The binder, a nanobody, covered a largely helical surface of a 2'-5' RNA ligase family protein from Coprobacillaceae, where exposed hydrophobic side chains lay among charged ones and neighbouring loops formed the rim.

Target sequence: MYHLSLYFDEKTTKQLQTYQIHLSQSLKPTVHLTLIRFDSHHLDWIIQELDNLLKEYRIFELYFVSLGSLQAKHLFIQPVYHASLHDLMKKIDLIIKCDPSVHLSSYYQFLNWLPHVTIARNQNRQQITQNFSLLNQQFKPFKGKVTQIRLTHLQPYQEIKVWNLR

Starting nanobody sequence: QVQLQESGGGLVQPGGSLRLSCAASGSTSPPYAMGWYRQDPGKGRELVALINIRGSTLYAGSVKGRFTISRDNAKNTVYLEMSSLKPEDTAVYYCNAVQSSGRYLSEQFWGQGTQVTVSS

The predicted pose of the binder on its target:
Amino acid sequence: MYHLSLYFDEKTTKQLQTYQIHLSQSLKPTVHLTLIRFDSHHLDWIIQELDNLLKEYRIFELYFVSLGSLQAKHLFIQPVYHASLHDLMKKIDLIIKCDPSVHLSSYYQFLNWLPHVTIARNQNRQQITQNFSLLNQQFKPFKGKVTQIRLTHLQPYQEIKVWNLR
Amino acid sequence: QVQLQESGGGLVQPGGSLRLSCAASGSTSPPYAMGWYRQDPGKGRELVALINIRGSTLYAGSVKGRFTISRDNAKNTVYLEMSSLKPEDTAVYYCNAVQSSGRYLSEQFWGQGTQVTVSS
């Protein structure tokens, strides 16, 4: 299972981390926004096409505006769904749709995808209620910079390719 | 909406050659990618070859070195040159196109298929 995810500059990363709850002792992966999770039998071709798309891709901003809960088990920070984010997803989707061996998670299919940065995991319902209330009192919307995209494998964790945006 | 019309299928002896064509119509811009799939009886469609608008290609291992895909973006047409044909290449060949949609992230379109038969 491969993940393609956005990563941020140091300032944005630190801001997101201030909202993390029960942070794992592991620092990997750091706070991120997953674009897509997939499997493929043609990963080398996908990497080639992603390299062509991403090697000169420009830095862009996201405006982080809300807190949310996913499946009553995870807390997240959600950005505005900017045209810049949508345009990147369209270009990636075009590449992915060319490969018939790709199996997409249902969360990353059209109309089901909710862009988010997870800040708490594996909460029970009482923890969700308490932690959301606390974070909601502190949360202030902020701008962040997307400076990097990574292709990773998570079990075990491995960085397969890293693109630094310009 | 993109419509695909295949041509060039037929009967050929082992070791022979065929050229398939597929023209795309109903769009003001070339599809992002076009390609060919084939279907054996009782199995799903398998990738044969694809080519994107930049000219980047992907081939199934079983046809690499024998088949060549190309496209003419001005005509919105993709070609598959098949050489050194084997009986196992016998299948219905389907043209495929991938295009961006205003309503969805991307869409796929399929032709109706053309039969390729390789036999003595």

In the starting model, the binder's CDR2 lay against target W45, Q48 and E49, while CDR1 and CDR3 covered the target stretch from D93 to C98. All structures and effects on binding were computed rather than measured. Each variant was compared with the template, the best design up to that point.

## Variant 1: L50H/Q108H

In the starting design, binder L50 packed against target W45 and C98, and binder Q108 hydrogen-bonded to the backbone of target K97. With histidine at both positions, predicted binding was stronger, and this variant became the template. H50 only grazed target C98, whereas H108 kept the backbone bond and also packed against K97. That added packing may have outweighed the loss at position 50, although neither substitution was tested alone.

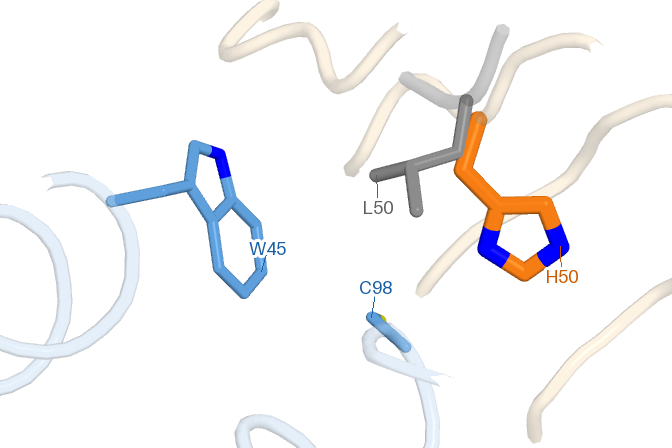
L50H is shown with the old side chain in gray, the new one in orange, and target W45 and C98 in blue. These views use one predicted model apiece and draw its polar contacts as dashes; the discussion ignores those that don't recur across predictions.

## Variant 2: Y32K/S106W

Binder Y32 in CDR1 rested on target L94 and C98, while S106 in CDR3 hydrogen-bonded to target D93 and K97 and touched L94. The substitutions weakened predicted binding. K32 retained only L94, and W106 exchanged the serine's bonds for one to the backbone of target K90, packing against K90, D93 and L94. The indole's added surface apparently could not repay the lost bonds and tyrosine packing.

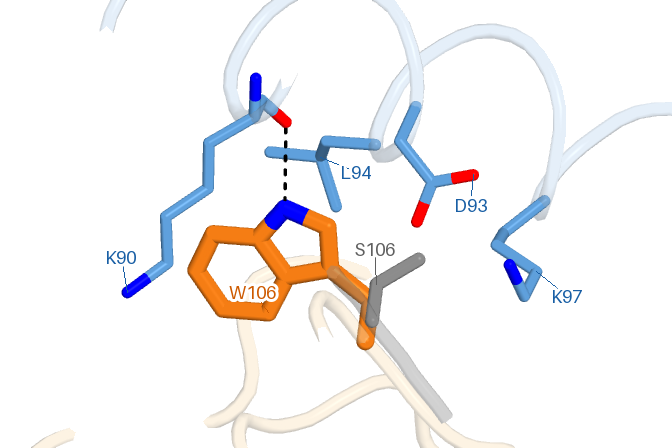
S106W is shown beside target K90, D93, L94 and K97.

## Variant 3: S56N/R103F/H108W

Binder S56 hydrogen-bonded to target W45, Q48 and E49, R103 grazed target F110, and H108 held target K97. Predicted binding was far weaker after their replacement. The nanobody could not be placed reliably, so no contacts explained the result, though disruption of the serine's bonds was one possibility.

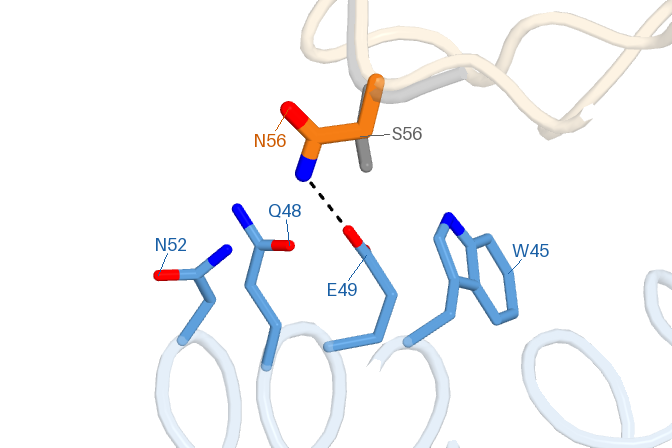
S56N is shown with target W45, Q48, E49 and N52.

## Variant 4: L105G/S106A/H108R

Within CDR3, L105 packed against target K90, D93 and F110, S106 bonded to target D93 and K97, and H108 also engaged K97. This variant had weaker predicted binding than the template. R108 reproduced the histidine's contacts and A106 kept a backbone bond to D93, but G105 scarcely reached the target. Lost leucine packing and serine hydrogen bonds may together have been costly in this setting.

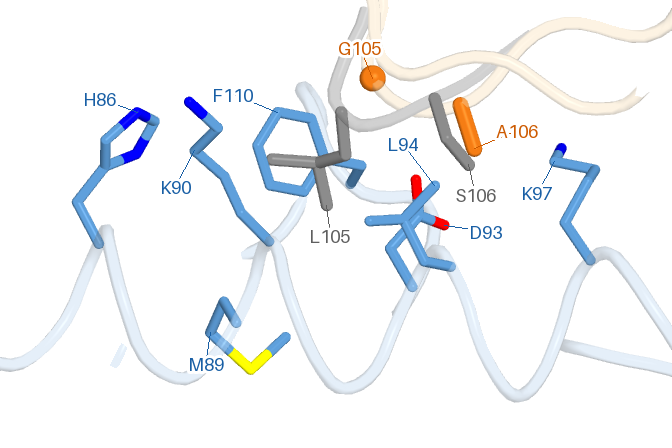
S106A and L105G are shown near target K90, D93, L94, K97 and F110.

## Variant 5: R54N/S56N/S106D

Binder R54 formed a salt bridge with target E49 and touched target N52, while S56 and S106 supplied hydrogen bonds around target E49 and D93, respectively. Predicted binding fell sharply, and no dependable pose emerged. An aspartate beside D93 could have caused repulsion, but S56N, shared with variant 3, was also suspect.

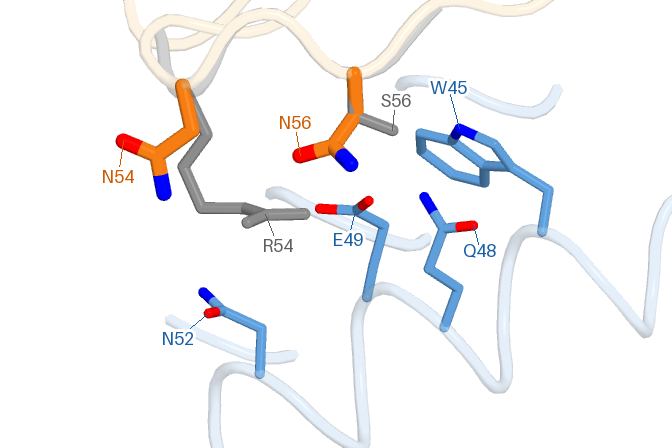
S56N and R54N are laid onto the template's pose beside target W45, Q48, E49 and N52.

## Variant 6: T57Q/V98I/Y104F

Binder T57 made a backbone hydrogen bond to target W45, V98 touched target K97, and Y104 lay against target F110. Predicted binding was essentially unchanged, and the template was kept. I98 gained contact with target C98, while Q57 and F104 made only marginal contacts and H108 lost its hydrogen bond. Small gains and losses may have cancelled.

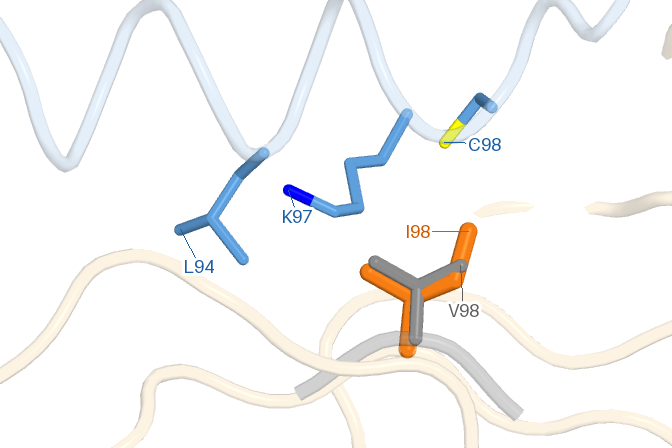
V98I is shown with target L94, K97 and C98.

## Variant 7: Y32D/V98Y

Binder Y32 and V98 together covered target L94, K97 and C98. Their replacement made predicted binding far weaker and left the pose uncertain. Aspartate plausibly put a charge against a nonpolar patch, and tyrosine may have been too large for the valine's space.

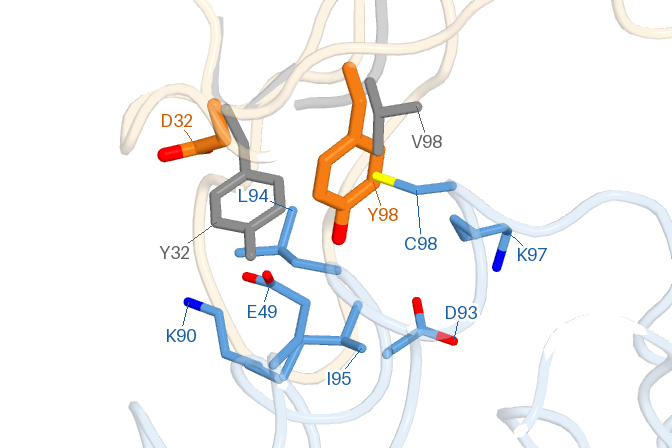
V98Y and Y32D are laid onto the template's pose near target E49, L94, I95, K97 and C98.

## Variant 8: N52Y/R103L/L105K

The binder's N52 hydrogen-bonded to target E49, R103 grazed target F110, and L105 packed against target K90, D93 and F110. Much weaker predicted binding followed. Without a credible pose the cause remained open, although a ring at binder position 52 could have crowded the site of a short polar contact.

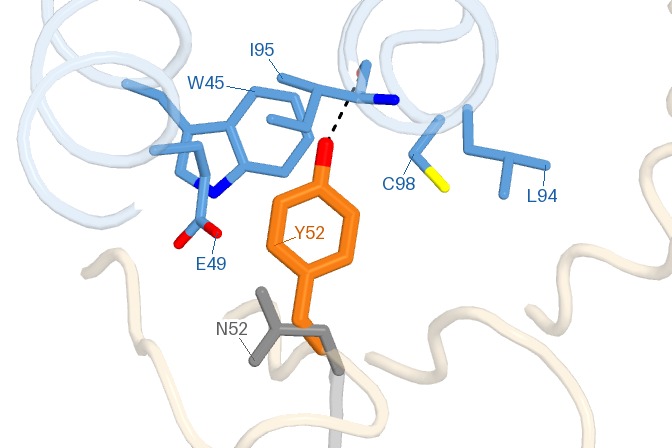
Binder N52Y is shown with target W45, E49, L94, I95 and C98.

## Variant 9: H50L/N52S/S106A

Binder H50 only brushed target C98, binder N52 bonded to target E49, and S106 bonded to target D93 and K97. Predicted binding became stronger, and all three substitutions entered the template, returning position 50 to leucine.

L50 packed against target W45, S52 kept the bond to E49, and binder Y32 gained its own bond to that glutamate, perhaps because serine left more room. A106 retained the backbone bond to D93 and packed against target L94 and K97, suggesting that the hydroxyl was dispensable. Because S106A had also appeared in the weaker variant 4, it could not be credited alone.

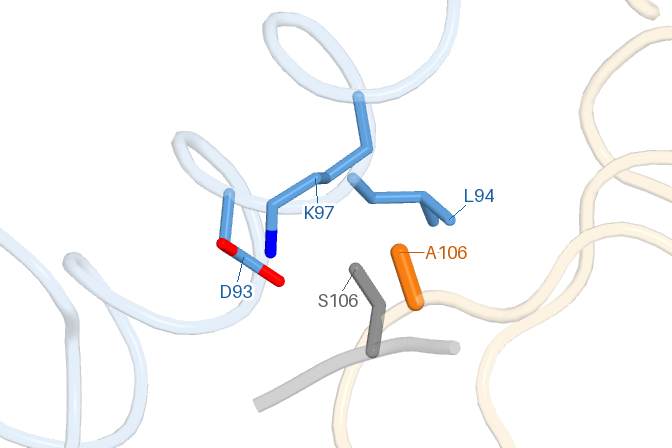
S106A is shown against target D93, L94 and K97.

## Variant 10: R54L/V98P/H108D

In the new template, R54 packed against target N52, V98 touched target C98, and H108 bonded to the backbone of target K97. The variant was predicted to bind far more weakly. L54 and P98 kept their predecessors' partners, and D108 even formed a salt bridge with K97. However, binder Y37 lost target P100 and binder S56 lost target W45, possibly because proline distorted the base of CDR3 and altered the fit.

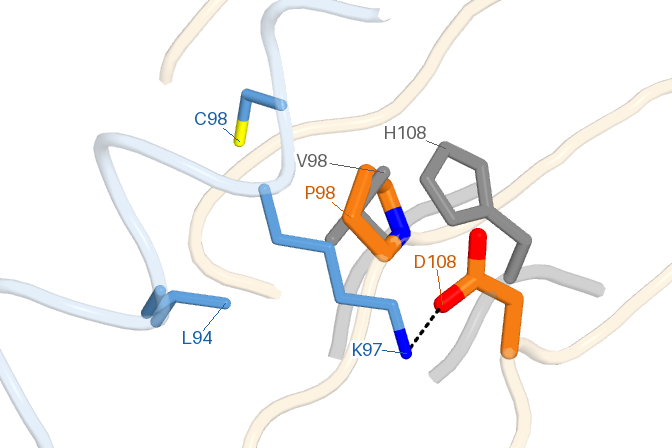
V98P and H108D are shown with target L94, K97 and C98.

## Variant 11: Y32K/V98Y

Binder Y32 now linked target E49 with L94, I95 and C98, and binder V98 also touched C98. Predicted binding dropped steeply with this pair. Y98 reached target L94, K97 and C98, but K32 barely met C98, and binder L47 and L105 lost their packing. A ring at position 98 seemingly could not replace the one removed from position 32.

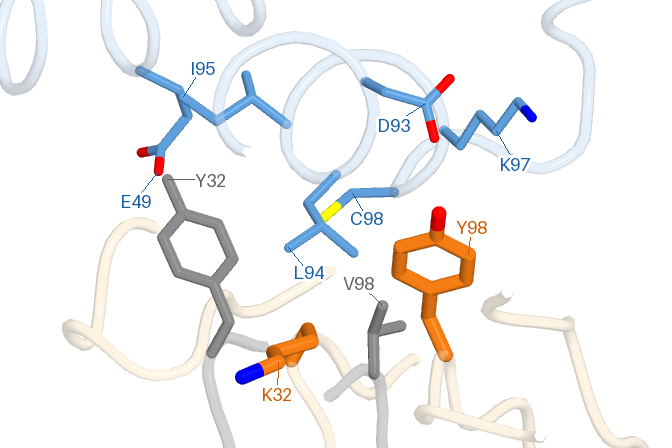
V98Y and Y32K are shown near target E49, L94, I95, K97 and C98.

## Variant 12: L50Y/L58Y

Both CDR2 leucines lay against target W45, and L58 also touched target H42. Two tyrosines gave far weaker predicted binding. Both still met W45, and Y50 added packing and a hydrogen bond at target C98. Yet the H42 contact disappeared, as did the backbone bonds from binder S56 and A106, suggesting that the larger rings disturbed the fit on both sides of the site.

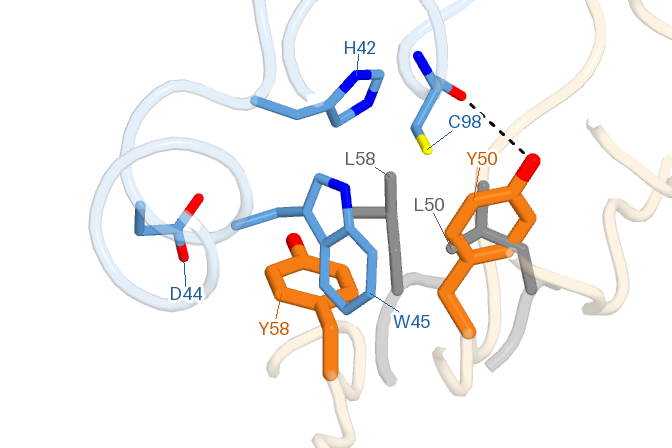
L58Y and L50Y are shown with target H42, D44, W45 and C98.

## Variant 13: S52N/S100H/L105I

Binder S52 bonded to target E49, S100 grazed target K90 and L94, and L105 rested on target F110. No clear change in predicted binding resulted, so the template stood. Binder N52 and I105 kept the same partners, while H100 packed against K90 and L94 and bonded to the K90 backbone. Losses elsewhere may have offset this gain, including the bond from Y32 to E49, which again seemed to favor serine at position 52.

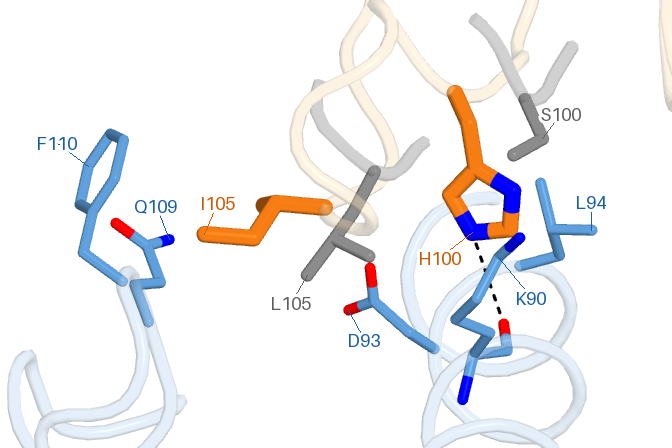
L105I and S100H are shown beside target K90, D93, L94 and F110.

## Variant 14: R54L/S56R/L105G

Binder R54 touched target N52 and L105 touched target F110, while S56 bonded to target W45 and E49 and packed against W45 and Q48. Predicted binding strengthened, and the variant became the template.

R56 preserved the backbone bond to W45, packed along W45, Q48 and E49, and formed a salt bridge with E49. Arginine's long chain and charged tip plausibly suited this aromatic and acidic surface. L54 still touched target N52, and although G105 made little contact, binder A106 gained packing on target D93. R54L and L105G had each occurred in weaker variants, making S56R the likeliest contributor, though it was not isolated.

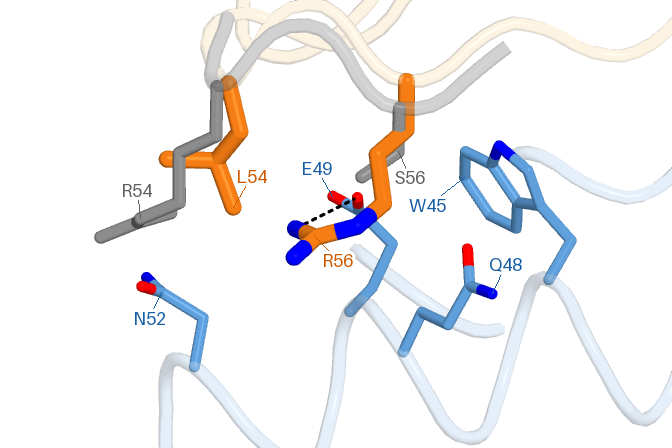
S56R and R54L are shown against target W45, Q48, E49 and N52.

## Variant 15: S52Y/V98W/Q99I

Binder S52 bonded to target E49, V98 packed against target C98, and Q99 lightly touched target L94. Predicted binding was much weaker, with no trustworthy placement of the nanobody. Crowding was a reasonable inference, since aromatic residues at binder positions 52 and 98 had accompanied large losses before.

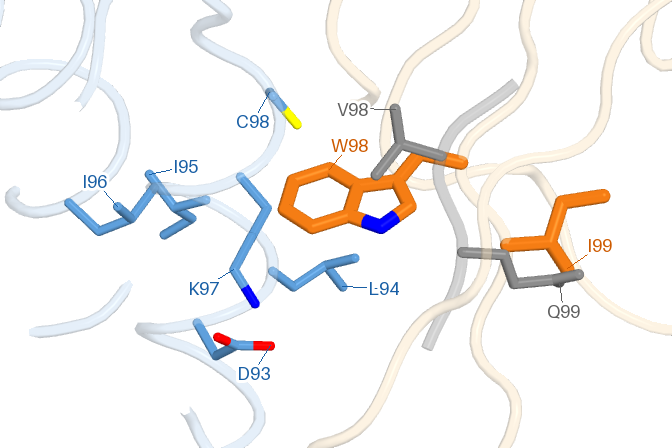
V98W and Q99I are laid onto the template's pose beside target D93 through C98.

## Variant 16: L54V/V98F

Binder L54 and V98 contacted target N52 and C98, respectively. Substituting both greatly weakened predicted binding. The pose shifted, leaving V54 without a steady contact. F98 spread over target L94, K97 and C98 while binder Y32 lost target E49, I95 and C98, as though the new ring had displaced the tyrosine.

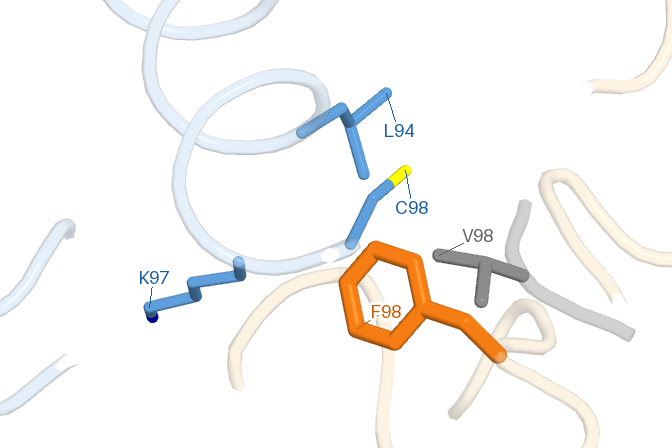
V98F is shown with target L94, K97 and C98.

## Variant 17: R56I/T57A/G102F

Binder R56 engaged target W45, Q48 and E49, whereas T57 only grazed W45 and G102 grazed target K90 and F110. Predicted binding stayed about level, and the template was retained. I56 lost the salt bridge but kept the backbone bond and the packing on Q48 and E49. A57 and F102 remained peripheral, and binder S100 gained contact with target L94. Packing at position 56 may therefore have mattered as much as charge.

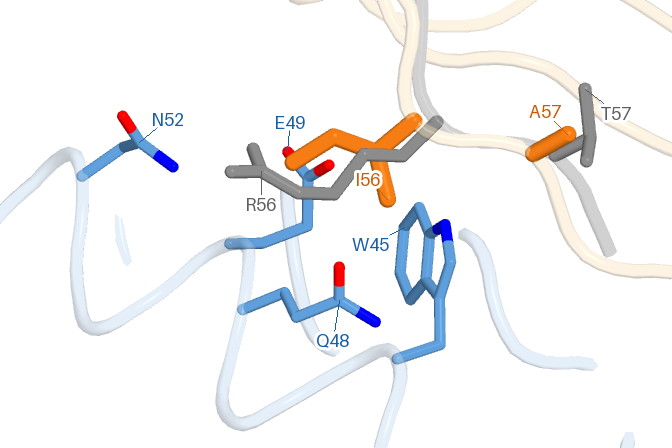
R56I and T57A are shown near target W45, Q48, E49 and N52.

## The final design and the target's preferences

Variant 14 was the best design overall, with far stronger predicted binding than the starting nanobody. It carried N52S/R54L/S56R/L105G/S106A/Q108H, and its interface was modelled with confidence.

Final sequence: QVQLQESGGGLVQPGGSLRLSCAASGSTSPPYAMGWYRQDPGKGRELVALISILGRTLYAGSVKGRFTISRDNAKNTVYLEMSSLKPEDTAVYYCNAVQSSGRYGAEHFWGQGTQVTVSS

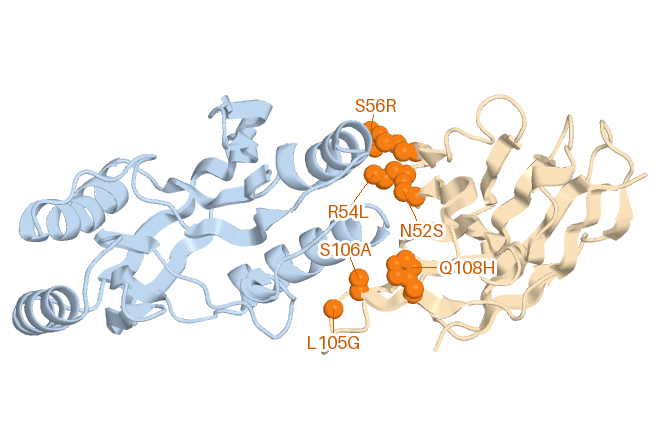
The final complex is shown with the target in pale blue, the binder in pale orange, and side chains that differ from the start as orange spheres.

Because substitutions always came in groups, the preferences at single positions remained inferences. Around target W45 and E49, the predictions favored leucines at binder positions 50 and 58, a small hydrogen-bonding residue at 52, and a side chain at 56 that packed along the helix, either arginine or isoleucine. Across target D93 to C98, they favored tyrosine at binder position 32, valine or isoleucine at 98, a small residue at 106 that preserved the backbone bond to D93, and histidine at 108. Framework Y37 and L47 completed the interface against target P100.

The predictions disfavored variants with a charge at binder position 32, aromatic rings at 52 or 98, proline at 98, asparagine at 56, tryptophan or aspartate at 106, or paired tyrosines at 50 and 58. Overall, they favored compact side chains around Y32 that let the nanobody sit on both helical patches at once.